# Shaping a minibinder against LfgN

The target is LfgN from Photobacterium, and the sequence used here may represent one domain of the protein. Its site is a long, mostly helical surface where hydrophobic patches lie among polar and charged side chains.

Target sequence: MSKQQIVKALIQGIRHDLQAYQQLGQLLLRQQASYLQFNGTTLTELVKKQEHVLAQLQHSASRRRQLLQQLGLPADKQGMTMLMKKLPSPLNAQVRQSWQQLESHVQSCQKTNQVNGNLSASYGELLMQIKGEPAYGTALMQS

Starting binder sequence: SEEEIEEILEELFKEFDAKMKEDDELEAEGDELDESDPESIKRFFRKFRLVFMMINIVMALMMMIDPKKLSQ

The 72-residue binder meets the site mainly through two helices. Helix 1 runs past target R65, Q58, E51 and K48, while helix 2 stretches from target L127 past N113 to W99. Every judgment of binding here comes from a prediction, with structures and outcomes alike computed rather than measured.

## Trial 1: N56T + M62T + K68E

With N56T + M62T + K68E, predicted binding is stronger than for the starting design. Near the end of helix 2, binder M62 rests against target W99, L102 and V106. The smaller T62 keeps the L102 contact and hydrogen-bonds to target Y21. Binder T56 gives up a hydrogen bond to target N113, and position 68 loses a faint contact with target K77.

The bond to Y21 may explain the gain, though its effect is not isolated. All three substitutions enter the running best.

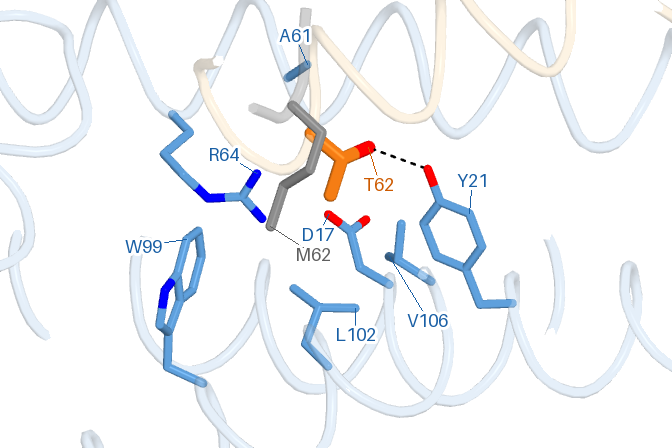
Binder M62T, with the old side chain in gray, the new one in orange, and target residues including Y21, W99, L102 and V106 in blue. Each close-up shows one of several predicted models, with close polar atoms joined by dashes; some don't hold up in repeat predictions, and the text doesn't count them.

## Trial 2: F13D + F48Q

F13D + F48Q raises predicted affinity. On helix 1, binder F13 lies across target E51, L54, A55 and Q58, whereas D13 hydrogen-bonds to Q58 and forms a salt bridge with target R65. On helix 2, F48Q trades packing against target L43 and V47 for hydrogen bonds to target Q31 and Y35.

The binder shifts, and its E2 and E6 lose their salt bridges to R65. Polar side chains appear to suit these partly polar surroundings, although either substitution could dominate. Both are carried forward.

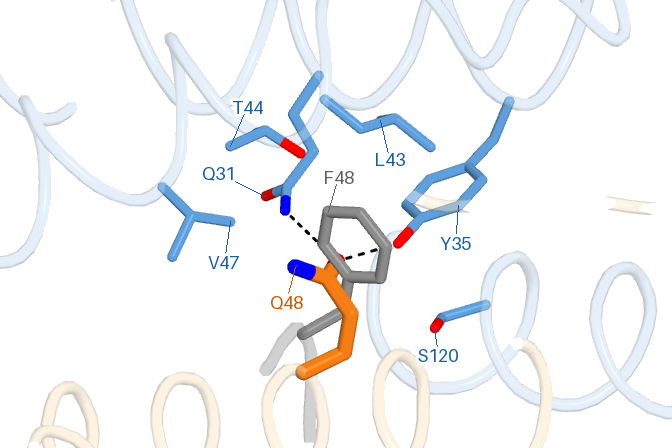
Binder F48Q with target Q31, Y35, L43 and V47.

## Trial 3: T56N

T56N leaves predicted binding about the same. Binder T56 only grazes target N113, and asparagine restores the original hydrogen bond. A bond to the target often replaces one to water, which may explain the lack of benefit. The running best keeps T56.

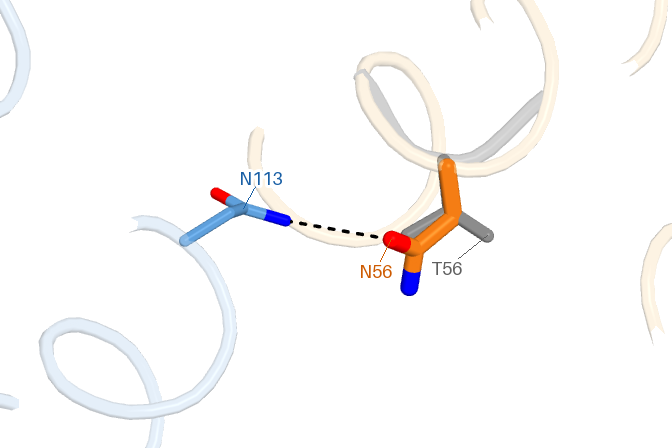
Binder T56N beside target N113.

## Trial 4: D13T + E39D

Predicted affinity is lower with D13T + E39D. Binder T13 loses both the hydrogen bond to target Q58 and the salt bridge to target R65, and binder D31 lets go of target T44 and K48. Position 39 has no lasting contact in either form, so the missing carboxylate at 13 is the likelier cause. Neither substitution is kept.

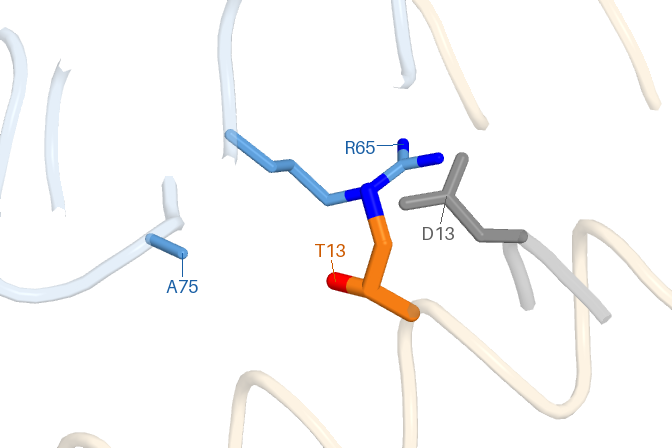
Binder D13T with target R65 and A75, the old binder overlaid on the new pose.

## Trial 5: D24K

D24K strengthens predicted binding. In the running best, binder D24 on helix 1 has no stable partner, but lysine reaches target E51 and forms a salt bridge. Binder D23 also lies near that glutamate, so reversing the charge probably eases repulsion between acidic surfaces. Elsewhere, binder F52 gains contact with target Y35, and binder I55 with target L24. This variant becomes the running best.

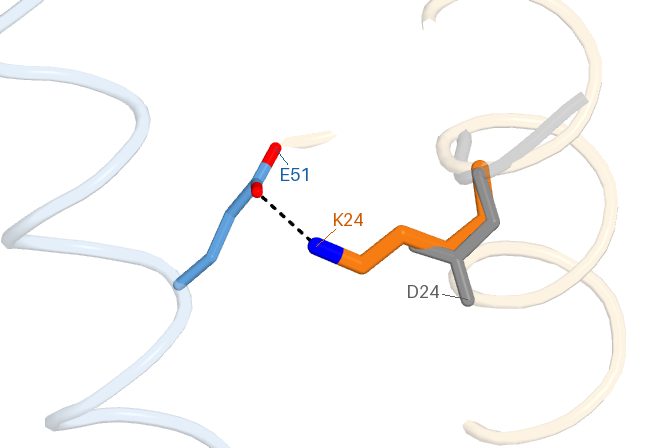
Binder D24K beside target E51.

## Trial 6: F52H + M59I

F52H + M59I makes little difference to predicted affinity. In mid-helix 2, binder F52 lies against target Q31, Y35, N116, G117 and S120. Histidine keeps part of that packing and adds side-chain hydrogen bonds to target Y35 and N113, perhaps an even exchange. Binder I59 touches target Y21, V106, C109 and Q110, just as methionine does. The running best stands.

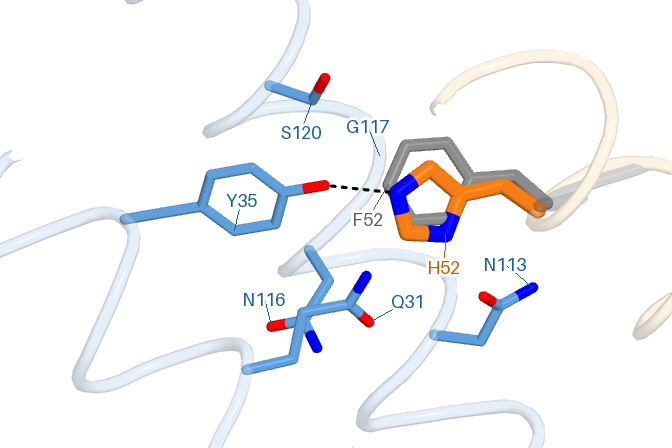
Binder F52H among target Y35, N113, N116 and G117.

## Trial 7: M20L + D23L

Predicted binding holds level with M20L + D23L. Binder L20 makes fuller contact with target E51 than methionine does, and L23 replaces a repulsive charge with packing against target V47 and E51. However, binder K24 and K47 lose their salt bridges to E51, which may cancel the benefit. The pair is not retained.

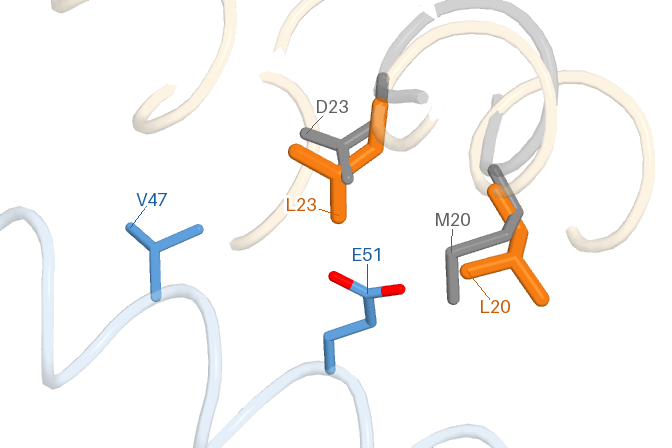
Binder M20L and D23L with target V47 and E51.

## Trial 8: D31K

After D31K, predicted affinity is essentially unchanged. In the loop between the main helices, binder D31 makes a backbone hydrogen bond with target T44 and a salt bridge with target K48. Lysine merely brushes T44, suggesting that these loop contacts contribute little. The running best keeps D31.

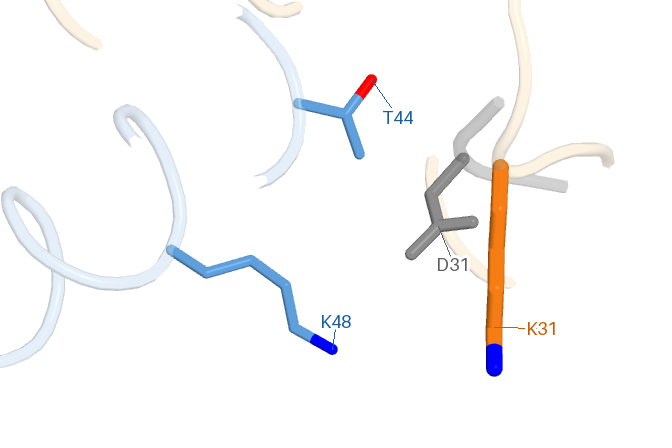
Binder D31K near target T44 and K48.

## Trial 9: V51I + M63L

V51I + M63L has no clear effect on predicted binding. Binder I51 adds target V47 and L54 to valine's contacts with Q50 and E51. Binder L63 adds target L102 to methionine's contacts with W99, E103 and V106. These helix 2 positions may already be adequately filled, and neither substitution is adopted.

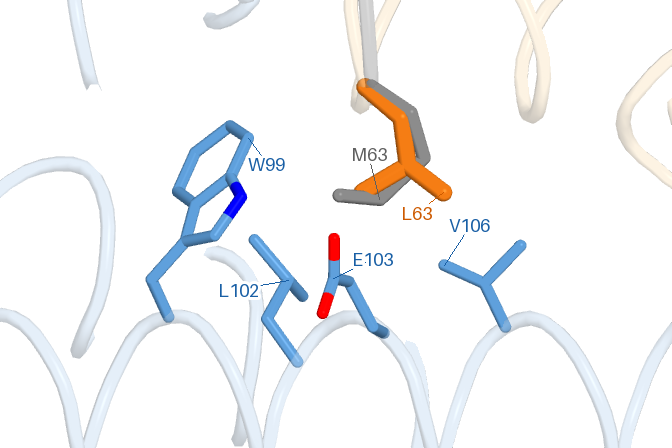
Binder M63L with target W99, L102, E103 and V106.

## Trial 10: D17S + D23L + I65V

With D17S + D23L + I65V, predicted affinity stays about the same. Binder S17 preserves the hydrogen bond to target Q58, and V65 preserves the contact with target K77. Binder L23 again exchanges repulsion for packing against target V47 and E51, possibly offset by the loss of binder K47's salt bridge. The running best is unchanged.

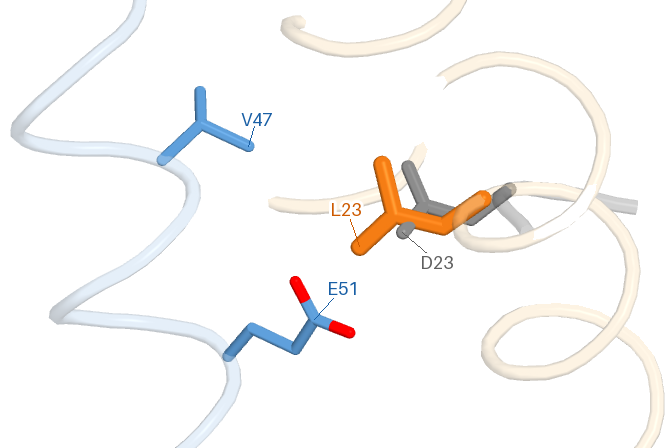
Binder D23L beside target V47 and E51.

## Trial 11: L9K + V58L + L70I

L9K + V58L + L70I weakens predicted binding. Binder L9 rests against target R65, and lysine puts a like charge there, although it also hydrogen-bonds to the backbone of target A75. Binder L58 keeps valine's packing against target L54, L57 and Q58 but loses the backbone hydrogen bond with target Y21. Position 70 moves from faint contacts with target V106 and Q110 onto target T81.

Binder D13 also loses its bond to Q58, and binder M59 its contact with Y21. Repulsion and a disturbed fit are both plausible causes, and the set is dropped.

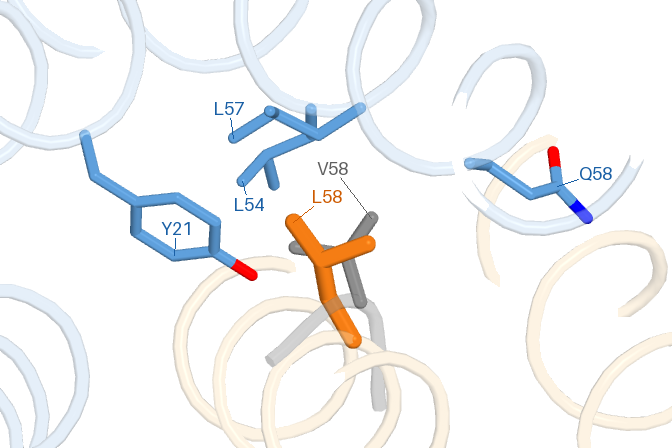
Binder V58L with target Y21, L54, L57 and Q58.

## Trial 12: K24G + E32G + L61I

Predicted affinity is far lower with K24G + E32G + L61I. Binder G24 cannot form the salt bridge to target E51. Loop position 32 only skims the target before and after, while I61 turns a glancing contact with target A61 into packing.

The contacts alone do not explain so large a drop. Glycine makes a backbone more flexible, so it may also loosen helix 1 and the following loop. None of these substitutions is kept.

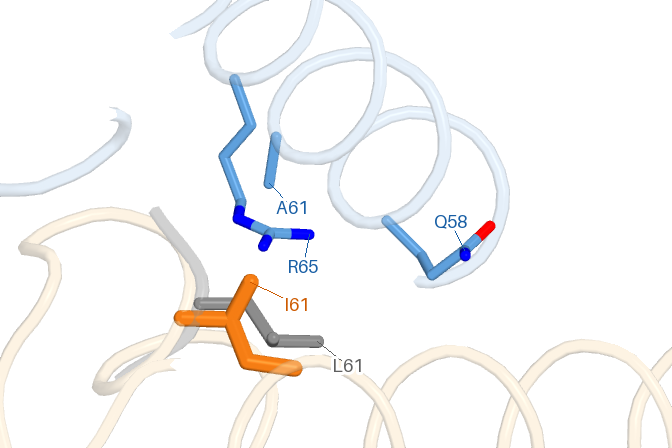
Binder L61I near target Q58, A61 and R65.

## Trial 13: F45L

F45L yields similar predicted binding. Early in helix 2, binder F45 spans target S120, Y123, G124 and L127, whereas leucine reaches only G124. Neighboring binder F44 picks up Y123, which may compensate. The running best retains F45.

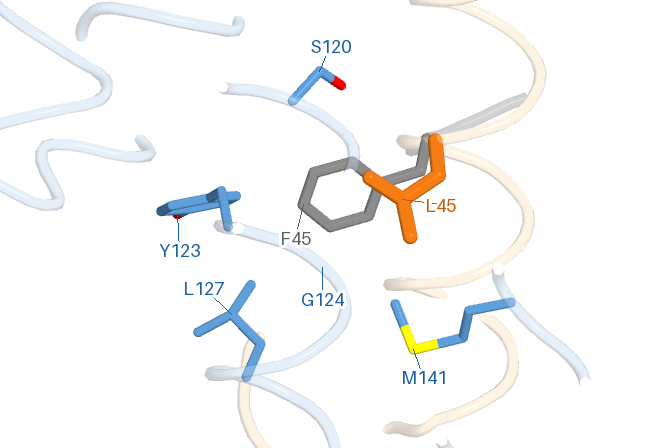
Binder F45L with target S120, Y123, G124 and L127.

## Trial 14: F45Y + I55H + M64G

Predicted affinity hardly moves with F45Y + I55H + M64G. Binder Y45 keeps target S120 and G124 but loses Y123 and L127. Binder H55 retains isoleucine's contacts with target L24, L54 and N113, adding L28 and a hydrogen bond to Q50. M64G gives up broad packing, including target L68, M80 and W99, for a backbone hydrogen bond with target K77. Gains may be masking losses, and the running best stands.

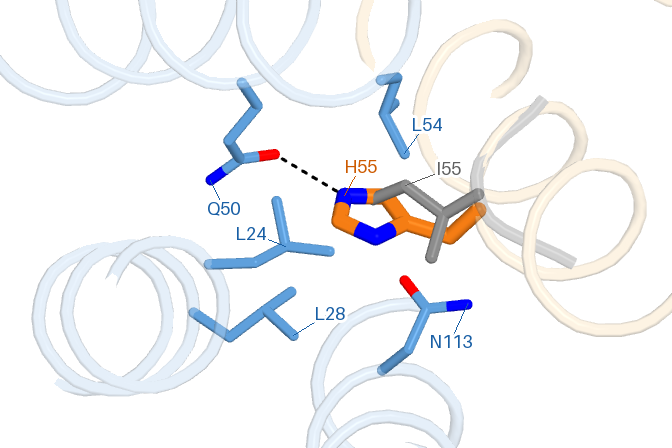
Binder I55H among target L24, L28, Q50, L54 and N113.

## Trial 15: K47Y + M59F

K47Y + M59F gives weaker predicted binding. Binder Y47 replaces the salt bridge to target E51 with a hydrogen bond and lies against target V47 and E51. Binder F59 has the same partners as methionine, but binder F52 loses target Y35 and binder I55 loses target L24. The rigid ring at 59 may displace helix 2, or tyrosine may fit poorly at 47. Both substitutions are discarded.

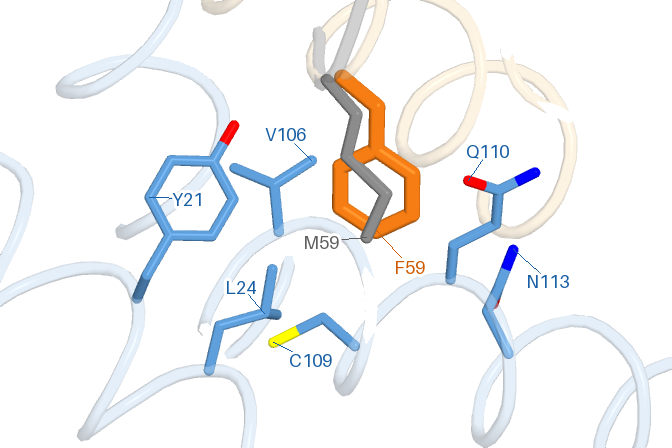
Binder M59F with target Y21, V106, C109 and Q110.

## Trial 16: D23L

On its own, D23L leaves predicted affinity about the same. Leucine removes the like charge near target E51 and nestles against target V47 and E51, while binder K24 and K47 lose their salt bridges. The trade seen in trial 7 therefore needs only this substitution. D23 stays in the running best.

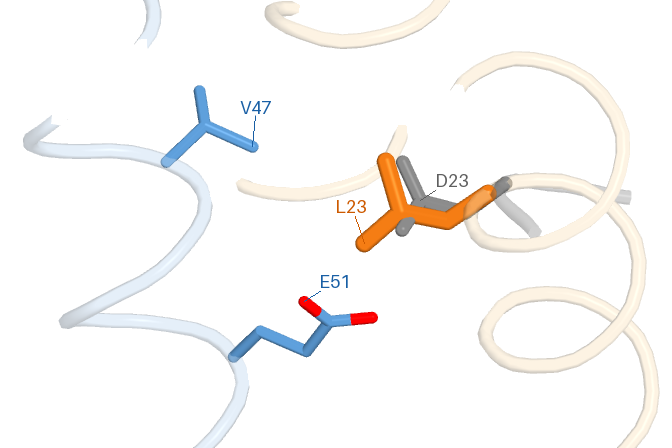
Binder D23L with target V47 and E51.

## Trial 17: D31L + K47M + F52Y

Predicted binding is comparable with D31L + K47M + F52Y. Binder L31 keeps the backbone bond with target T44 and swaps the salt bridge to target K48 for packing. Binder M47 loses the salt bridge to target E51. Binder Y52 lies against target N113 and G117, leaving Q31, Y35, N116 and S120.

This tolerance suggests that losing the charge at 47 does not by itself explain trial 15. The substitutions are not carried forward.

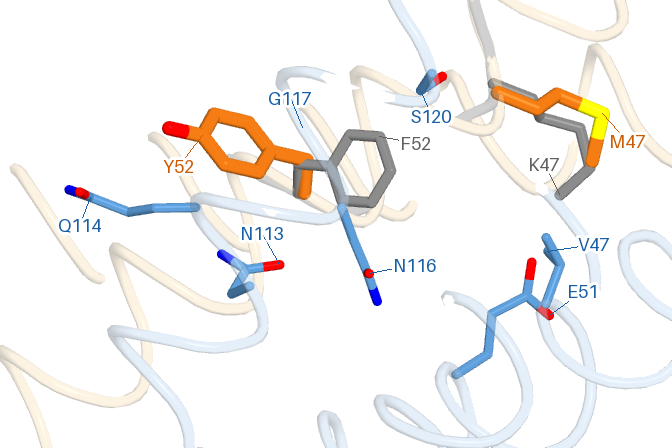
Binder K47M and F52Y with target V47, E51, N113 and G117.

## What the predictions favor

The best design overall comes from trial 5. It carries F13D + D24K + F48Q + N56T + M62T + K68E, and its predicted binding is far stronger than that of the start, with a confidently modelled interface.

Final binder sequence: SEEEIEEILEELDKEFDAKMKEDKELEAEGDELDESDPESIKRFFRKQRLVFMMITIVMALTMMIDPEKLSQ

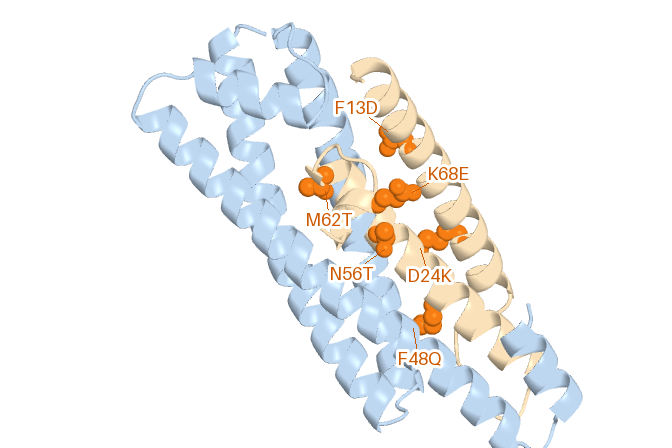
The final complex, with the target in pale blue, the binder in pale orange, and side chains that differ from the start as orange spheres.

On helix 1, the predictions favor charges that complement the target: aspartate at 13 for target R65 and Q58, and lysine at 24 for target E51. Only D24K shows its benefit as a single substitution. On helix 2, they favor hydrogen-bonding side chains facing the target's tyrosines, with glutamine at 48 for Q31 and Y35 and threonine at 62 for Y21, though each arrives with other changes.

Binder F16, F45, V51, F52, I55, V58, M59, M63 and M64 supply the hydrophobic packing. Several of these positions accept alternatives, but extra contacts alone do not reliably raise predicted affinity. Binder positions 23, 31 and 56 also appear tolerant.

The changes to avoid are inferred from combined substitutions: threonine in place of aspartate at 13, a positive charge at 9 beside target R65, bulkier side chains at 47, 58 or 59, and especially glycines at 24 and 32.